Side-chain chemistry at a nanobody interface with a DUF4280 protein

A surface that mixes greasy side chains, polar groups and exposed backbone asks two things of a binder: it must cover the nonpolar patches, and it must offer partners to the polar groups it takes away from water. The site considered here, a stretch of strands and loops on a bacterial DUF4280 domain-containing protein, poses this problem to a nanobody.

Target sequence: MANYLTTTSTILCPHGGRANLLTSNTKVFANGSPILLASDIHTVIGCPFTLPNGKPSPCIRIEWSAGSTQTSANSRAPLLKNSIGKCYNAENAIQGVAIIANSQMKASAL

Starting nanobody sequence: QVQLQESGGGLVQPGGSLRLSCAASGSTSSIIQMGWYRQVPGKERELVATITYNGRTYFADSARGRFTISRGNAKNTVYLQMNNLKPEDTAVYYCWSVSYSRYGKITWGQGTQVTVSS

The predicted pose of the binder on its target:
Amino acid sequence: MANYLTTTSTILCPHGGRANLLTSNTKVFANGSPILLASDIHTVIGCPFTLPNGKPSPCIRIEWSAGSTQTSANSRAPLLKNSIGKCYNAENAIQGVAIIANSQMKASAL
Amino acid sequence: QVQLQESGGGLVQPGGSLRLSCAASGSTSSIIQMGWYRQVPGKERELVATITYNGRTYFADSARGRFTISRGNAKNTVYLQMNNLKPEDTAVYYCWSVSYSRYGKITWGQGTQVTVSS
């Protein structure tokens, strides 16, 4: 039931690439793990995405919306299960909305 | 440039089923992902399900096992089949799409109301 995302969450691009969940936050924890911040940029590895024309176009990073609800100028806002992550390729094109999987998805995503 | 139109919402009793449709029009050849979010009044949107142009799907925990997502023949329409509906599924369901281009864009539909009550 925790709403916060942490370094132990599972976050994927829509094509199966996995996000590396580093955070600059050293102080705030949920269930024993550091929470992720909207200002974090999460690299993506293993994305096999190919455009419809056949050109390889892997996602390489996720950038998060700053959120419009409370502290849009504050980059330390926590990431939540309802956060929207934009997945980008190396040309800075948006290629999809990130998948925020739960702990059961982490166990089954082998 | 892309427009999305949801349909299929309505009032249903607990345990019932609904099938939502989302039809894309306009510049649809660049659509690479579609999906559904829902919004309970007073809360932010939450992911329900997604599908990519080549058929890869994901579901939120609240939907897994009860909902399925599929694409129509022309691949410009996405369907959300919702079975065994519960009162907590009551929300506005929004279709969305991602179009690839150098100006890549996320487009949202206007939403369709689903109400589950006895």
């Amino acid at each position: 039931m925790a709403n916060y995302l942490t370094t132990t969450s599972t976050i994927l691009c829509p094509h199966g690439g996995r996000a590396n969940l580093l955070t600059s936050n050293t102080k705030v924890f949920a269930n024993g793990s550091p929470i992720l911040l909207a200002s974090d940029i999460h690299t993506v590895i293993g994305c096999p995405f190919t455009l419809p024309n056949g050109k390889p176009s892997p996602c390489i990073r996720i950038e998060w919306s700053a959120g419009s609800t409370q502290t849009s100028a504050n980059s330390r806002a926590p990431l939540l299960k309802n956060s929207i992550g934009k997945c980008y390729n190396a040309e800075n094109a948006i290629q999809g909305v990130a998948i925020i999987a739960n702990s059961q998805m982490k166990a089954s995503a082998l | 440039q892309v427009q999305l139109q949801e349909s299929g919402g309505g009032l249903v009793q607990p345990g019932g089923s609904l099938r939502l449709s989302c039809a894309a029009s306009g510049s649809t050849s660049s659509i690479i992902q579609m999906g559904w979010y829902r919004q309970v009044p007073g809360k932010e949107r939450e992911l329900v399900a997604t599908i990519t142009y080549n058929g890869r799907t994901y579901f939120a925990d609240s939907a897994r096992g009860r909902f399925t997502i599929s694409r129509g023949n022309a691949k410009n329409t996405v369907y959300l089949q919702m079975n065994n509906l519960k009162p907590e599924d009551t929300a506005v369901y929004y279709c969305w799409s991602v179009s690839y281009s150098r100006y890549g864009k996320i487009t949202w539909g206007q939403g369709t109301q689903v109400t589950v009550s006895s």

Residues are numbered sequentially along each chain, without an antibody numbering scheme. All structures and changes in binding are computed, and no measurement has confirmed them.

In the starting model, the binder's CDR1 and CDR2 loops reach target Pro14, His15, Phe49 and Pro52, while CDR3 lies along the target segment from Ala93 to Val97. Each trial edits the running best, initially this design, and is compared with it.

The first trial modifies the binder through Y53P, and its predicted affinity falls sharply. Tyr53, in CDR2, packs against target Phe49 and Pro52 and hydrogen bonds to the backbone of Thr50. With proline, the complex cannot be modelled with confidence. Proline removes the aromatic ring and constrains the backbone, and either change could unseat the loop.

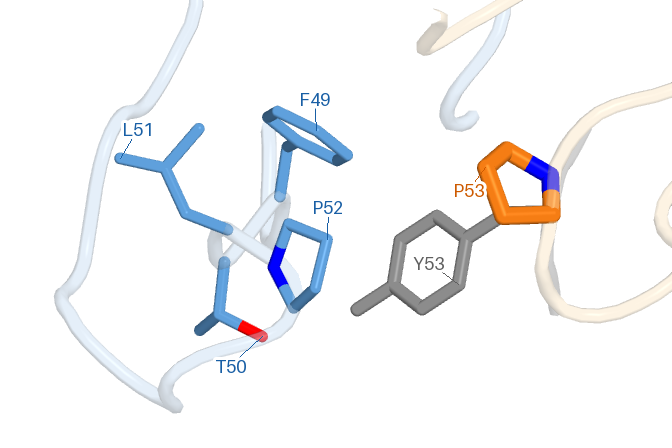
Y53P near target Phe49, Thr50, Leu51 and Pro52, with the old side chain gray, the new one orange and target residues blue. In every panel, a dashed line is a polar contact in that particular model; the description keeps to bonds found in a majority of the models.

In comparison to the running best, the binder carrying I32L and I106L shows a predicted gain in affinity. In CDR1, Leu32 keeps the contacts of isoleucine with target Phe49, Pro52 and Gln95 and adds Leu51. In CDR3, Leu106 stays on target Val97 but leaves Lys86, and binder Ser101 gains a backbone hydrogen bond with target Ile94. Leucine branches farther from the backbone than isoleucine and may fit these surfaces better, although neither edit can be credited alone. Both are carried forward.

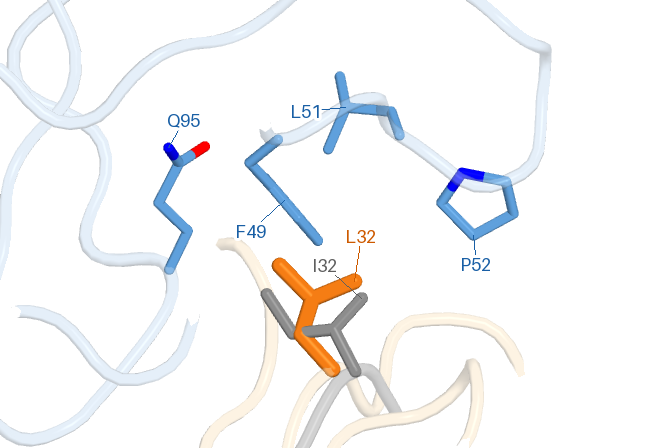
I32L beside target Phe49, Leu51, Pro52 and Gln95.

Predicted affinity after T50Y is greatly reduced. Binder Thr50, in CDR2, only grazes target Ile99, whereas tyrosine packs against Ile99 and Pro14 and hydrogen bonds to the Pro14 backbone. Binder Ser101, however, loses its backbone bond to target Ile94. The bulky ring may win its local contacts by shifting the binder out of register elsewhere.

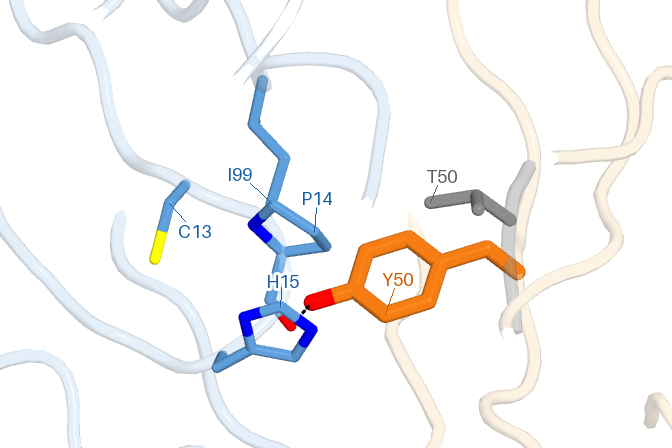
T50Y with target Cys13, Pro14, His15 and Ile99.

The variant combining R56S, S101D and G104N is expected to lose affinity. Arg56, in CDR2, packs on target His15 and hydrogen bonds to the Pro14 backbone, and the short serine does neither. In CDR3, Asn104 gains packing on target Ala93 and Ile94, but Asp101 lacks the backbone bond to Ile94, and binder Tyr100 loses its hold on target Asn89 and Ala93. With two loops disturbed, the cost cannot be assigned to one edit.

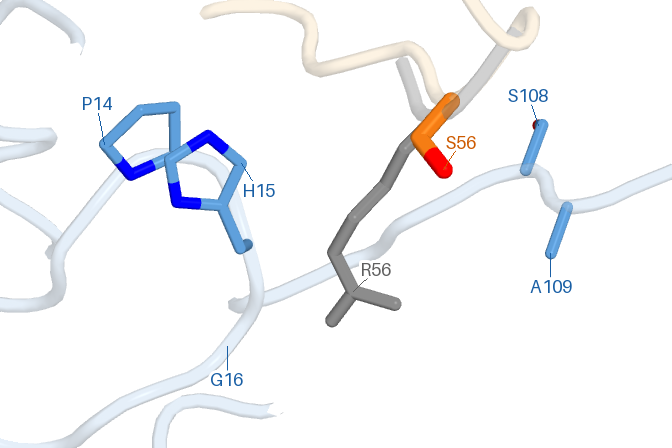
R56S near target Pro14, His15 and Gly16.

When the binder is modified through R102Y, its computed affinity rises. Arg102, in CDR3, merely brushes target Glu91, Asn92 and Ala93, while tyrosine packs on Asn92. Its neighbour, binder Tyr103, now also packs on Asn92 and forms a backbone hydrogen bond with it. The ring probably seats this part of the loop more firmly than the flexible arginine does. The edit joins the running best.

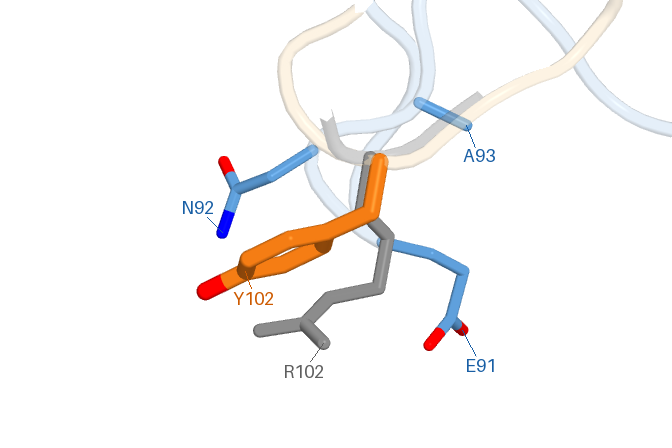
R102Y beside target Glu91, Asn92 and Ala93.

Compared with this new running best, the binder carrying Y102T shows a large predicted loss of affinity. Threonine packs on target Ala93 instead of Asn92, and binder Tyr103 loses both its packing and its backbone bond to Asn92. A small, branched side chain apparently cannot support the arrangement that tyrosine brings.

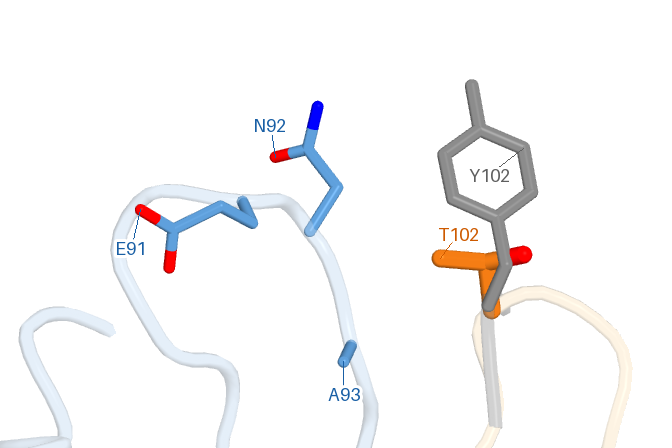
Y102T beside target Glu91, Asn92 and Ala93.

Modelled affinity after R56K, S99Y and G104D is much reduced. Lys56 makes only glancing contact around target Pro14 and His15, and Tyr99, like the serine before it, hardly meets target Ile94. Asp104 forms a salt bridge with target Lys86 and a hydrogen bond to Tyr88. Yet binder Tyr100 loses target Asn89 and Ala93, and binder Ser101 loses its backbone bond to target Ile94. The new charge pair appears too little to offset these losses.

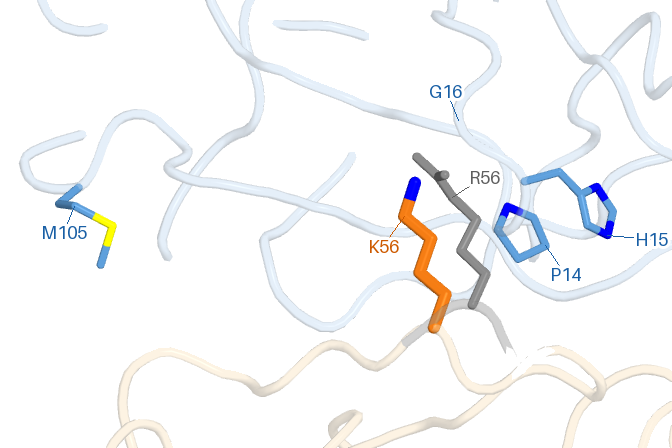
R56K, one of this trial's edits, near target Pro14, His15, Gly16 and Met105.

The variant with R56K alone is predicted to lose affinity by a wide margin. Lysine keeps the positive charge and the packing on target His15, but lacks arginine's hydrogen bond to the Pro14 backbone. Meanwhile, binder Tyr102 gains contacts with target Glu91 and Ala93. These modest changes do not readily explain so large a loss, but preserving the charge is evidently not enough.

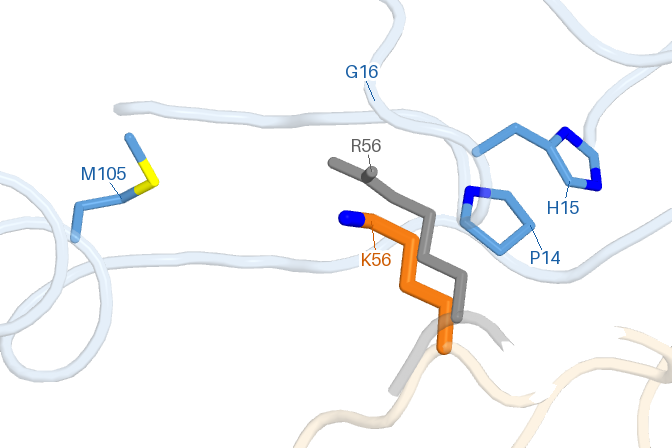
R56K as a single edit, near target Pro14, His15, Gly16 and Met105.

With the binder modified through G55F and Y58L, both in CDR2, predicted affinity falls. Position 55 makes no lasting target contact as either glycine or phenylalanine. Leu58 keeps tyrosine's packing on target Ile99 and adds Pro14, but gives up the hydrogen bond to the Ile100 backbone. The cause could be that missing bond or the loss of a glycine whose flexibility helps the loop turn.

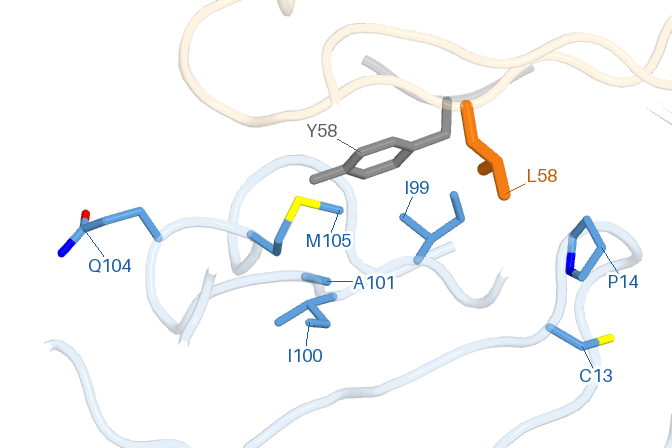
Y58L near target Pro14, Ile99, Ile100 and Ala101.

Relative to the running best, the binder carrying Y102E and Y103S shows a steep drop in computed affinity. Both tyrosines pack on target Asn92, and Tyr103 also hydrogen bonds to it and rests against Tyr88. Neither replacement keeps a steady contact, and the bonds from binder Tyr100 to target Asn89 and from binder Ser101 to target Ile94 also disappear. Removing both rings seems to loosen this whole stretch of CDR3.

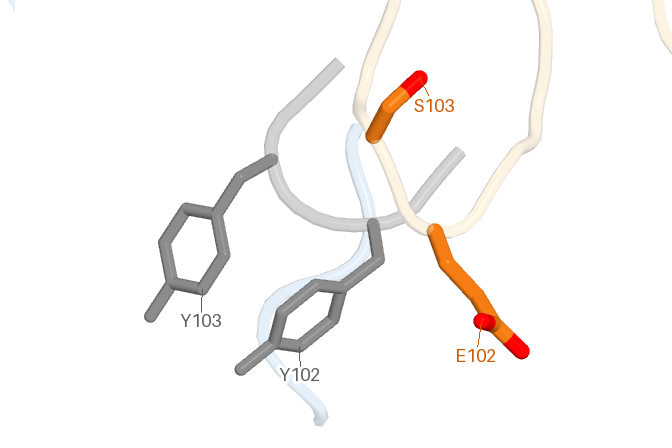
Y102E and Y103S with the old binder laid onto the new pose, where no target residue is close enough to be drawn.

Predicted affinity after L106F is sharply reduced. Binder Leu106 packs on target Val97, but the phenylalanine variant yields no reliable binding pose. Since both isoleucine and leucine are accommodated here, a plausible reading is that the larger, rigid ring does not fit.

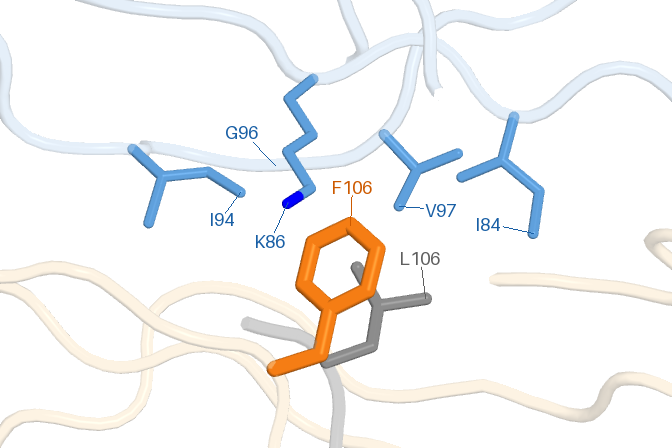
L106F near target Ile84, Lys86, Ile94, Gly96 and Val97.

The variant carrying Y53W and Y102F is expected to lose considerable affinity. Trp53 still packs on target Phe49 and Pro52 and adds packing on Leu51, keeping the hydrogen bond to the Thr50 backbone but losing one to that of Leu51. Phe102 only skims target Asn92, and binder Tyr103 loses its packing and backbone bond there. This suggests that a ring alone may not suffice at position 102, though the tryptophan could share the blame.

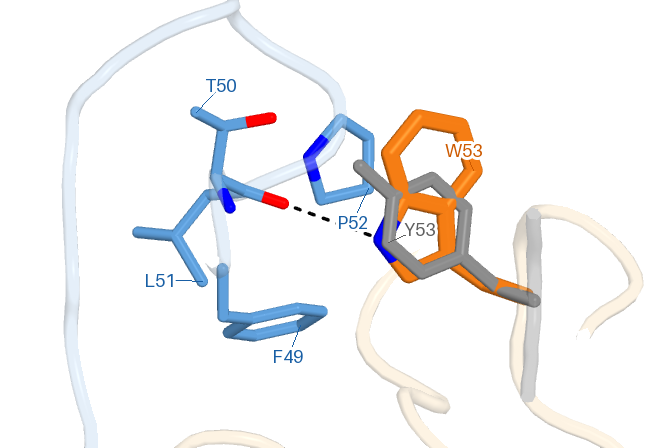
Y53W beside target Phe49, Thr50, Leu51 and Pro52.

When the binder is modified through Y102S, its modelled affinity falls steeply. Serine scarcely reaches target Asn92, and hydrogen bonds vanish along CDR3, from binder Tyr100, Ser101 and Tyr103 to target Asn89, Ile94 and Asn92, respectively. As with threonine, a hydroxyl without the ring seems unable to hold the neighbouring residues in place.

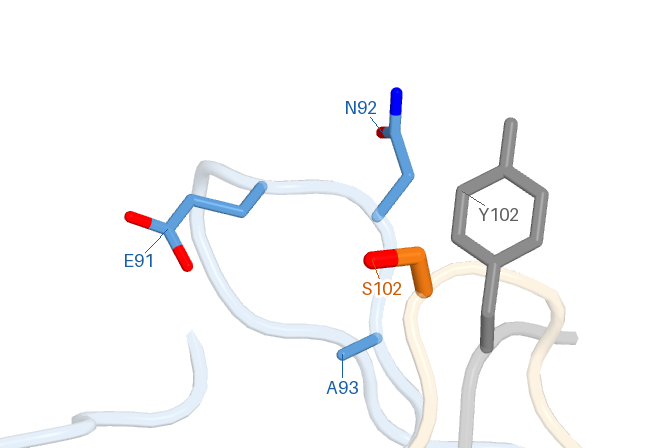
Y102S beside target Glu91, Asn92 and Ala93.

In comparison to the running best, the binder carrying T50S and Y100F shows a large predicted loss of affinity. Ser50, like threonine, lies only lightly against target Ile99. Phe100 keeps target Leu51 and Ala93 but loses the packing on Gln95 and, having no hydroxyl, the hydrogen bond to Asn89. The CDR3 backbone bonds to target Ile94 and Asn92 go too. The missing hydroxyl is the likelier cause, but the edits are not separated.

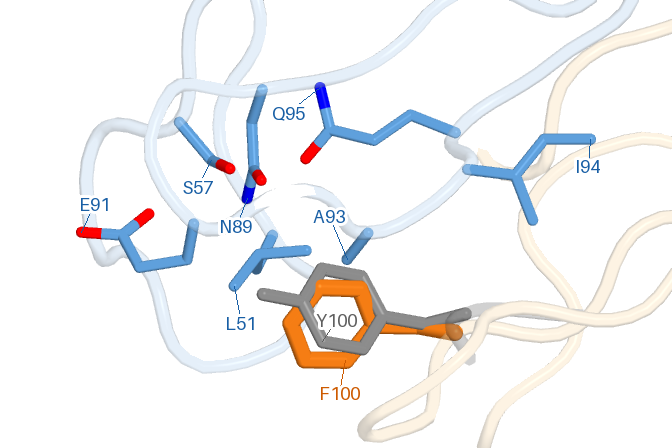
Y100F among target Leu51, Asn89, Ala93, Ile94 and Gln95.

Computed affinity after F59I is essentially unchanged. Neither side chain at this CDR2 position stays in contact with the target, which probably explains why the exchange matters so little. The running best keeps Phe59.

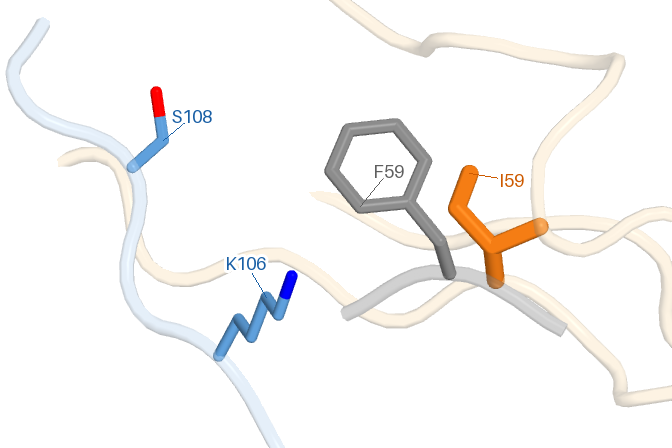
F59I with target Lys106 and Ser108.

The variant combining R56M, W96M and Y103R is predicted to gain affinity. Met56 packs on target His15, and Met96, in CDR3, takes over tryptophan's contact with target Val97. Arg103 keeps the packing on target Tyr88 and the backbone bond to Asn92, gives up its other Asn92 contacts, and forms a salt bridge with target Glu63, despite the like charge of nearby Arg61. That bridge may contribute, but no edit is isolated. Like lysine, Met56 lacks the bond to target Pro14, so that bond appears dispensable in this combination. All three edits are kept.

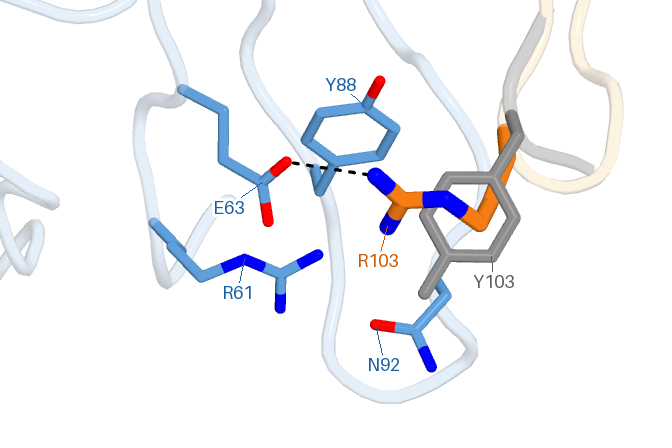
Y103R with target Arg61, Glu63, Tyr88 and Asn92.

This design is the best overall, carrying I32L, R56M, W96M, R102Y, Y103R and I106L. Its interface is modelled with confidence, and its predicted affinity is far above that of the starting nanobody.

Final sequence: QVQLQESGGGLVQPGGSLRLSCAASGSTSSILQMGWYRQVPGKERELVATITYNGMTYFADSARGRFTISRGNAKNTVYLQMNNLKPEDTAVYYCMSVSYSYRGKLTWGQGTQVTVSS

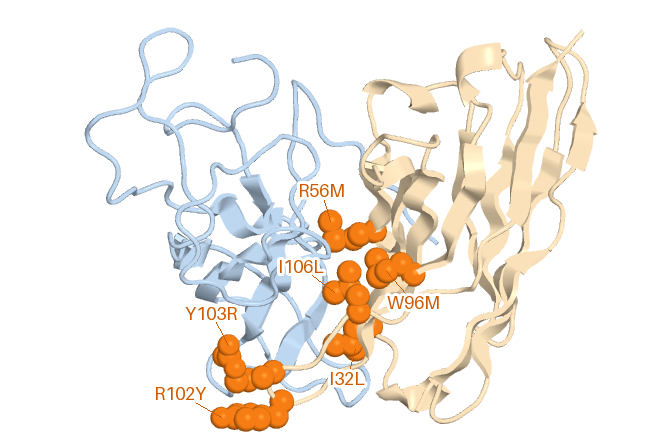
The final complex, with the target pale blue, the binder pale orange and side chains that differ from the start as orange spheres.

Against this target, the predictions favor a CDR3 whose backbone pairs with target Ile94 and Asn92 through binder positions 101 and 103. Tyrosine is preferred at 102, where it appears to support this pairing, and at 100, where it reaches target Asn89. Arginine at 103 can meet target Glu63. Around this polar core, the favored binder residues are Leu32 and Tyr53 on the target patch from Phe49 to Pro52, Tyr58 at target Ile99 and Ile100, and aliphatic side chains at 96 and 106 against target Val97. Methionine at 56 can cover target His15, although its support, like that for several of these choices, comes only from combined edits.

The predictions disfavor proline at binder position 53, lysine at 56, small polar residues at 102, and aromatic rings at 50 or 106. They also caution against judging an edit by its local contacts, since here a new hydrogen bond or salt bridge accompanies lower predicted affinity when the CDR3 backbone pairing is lost.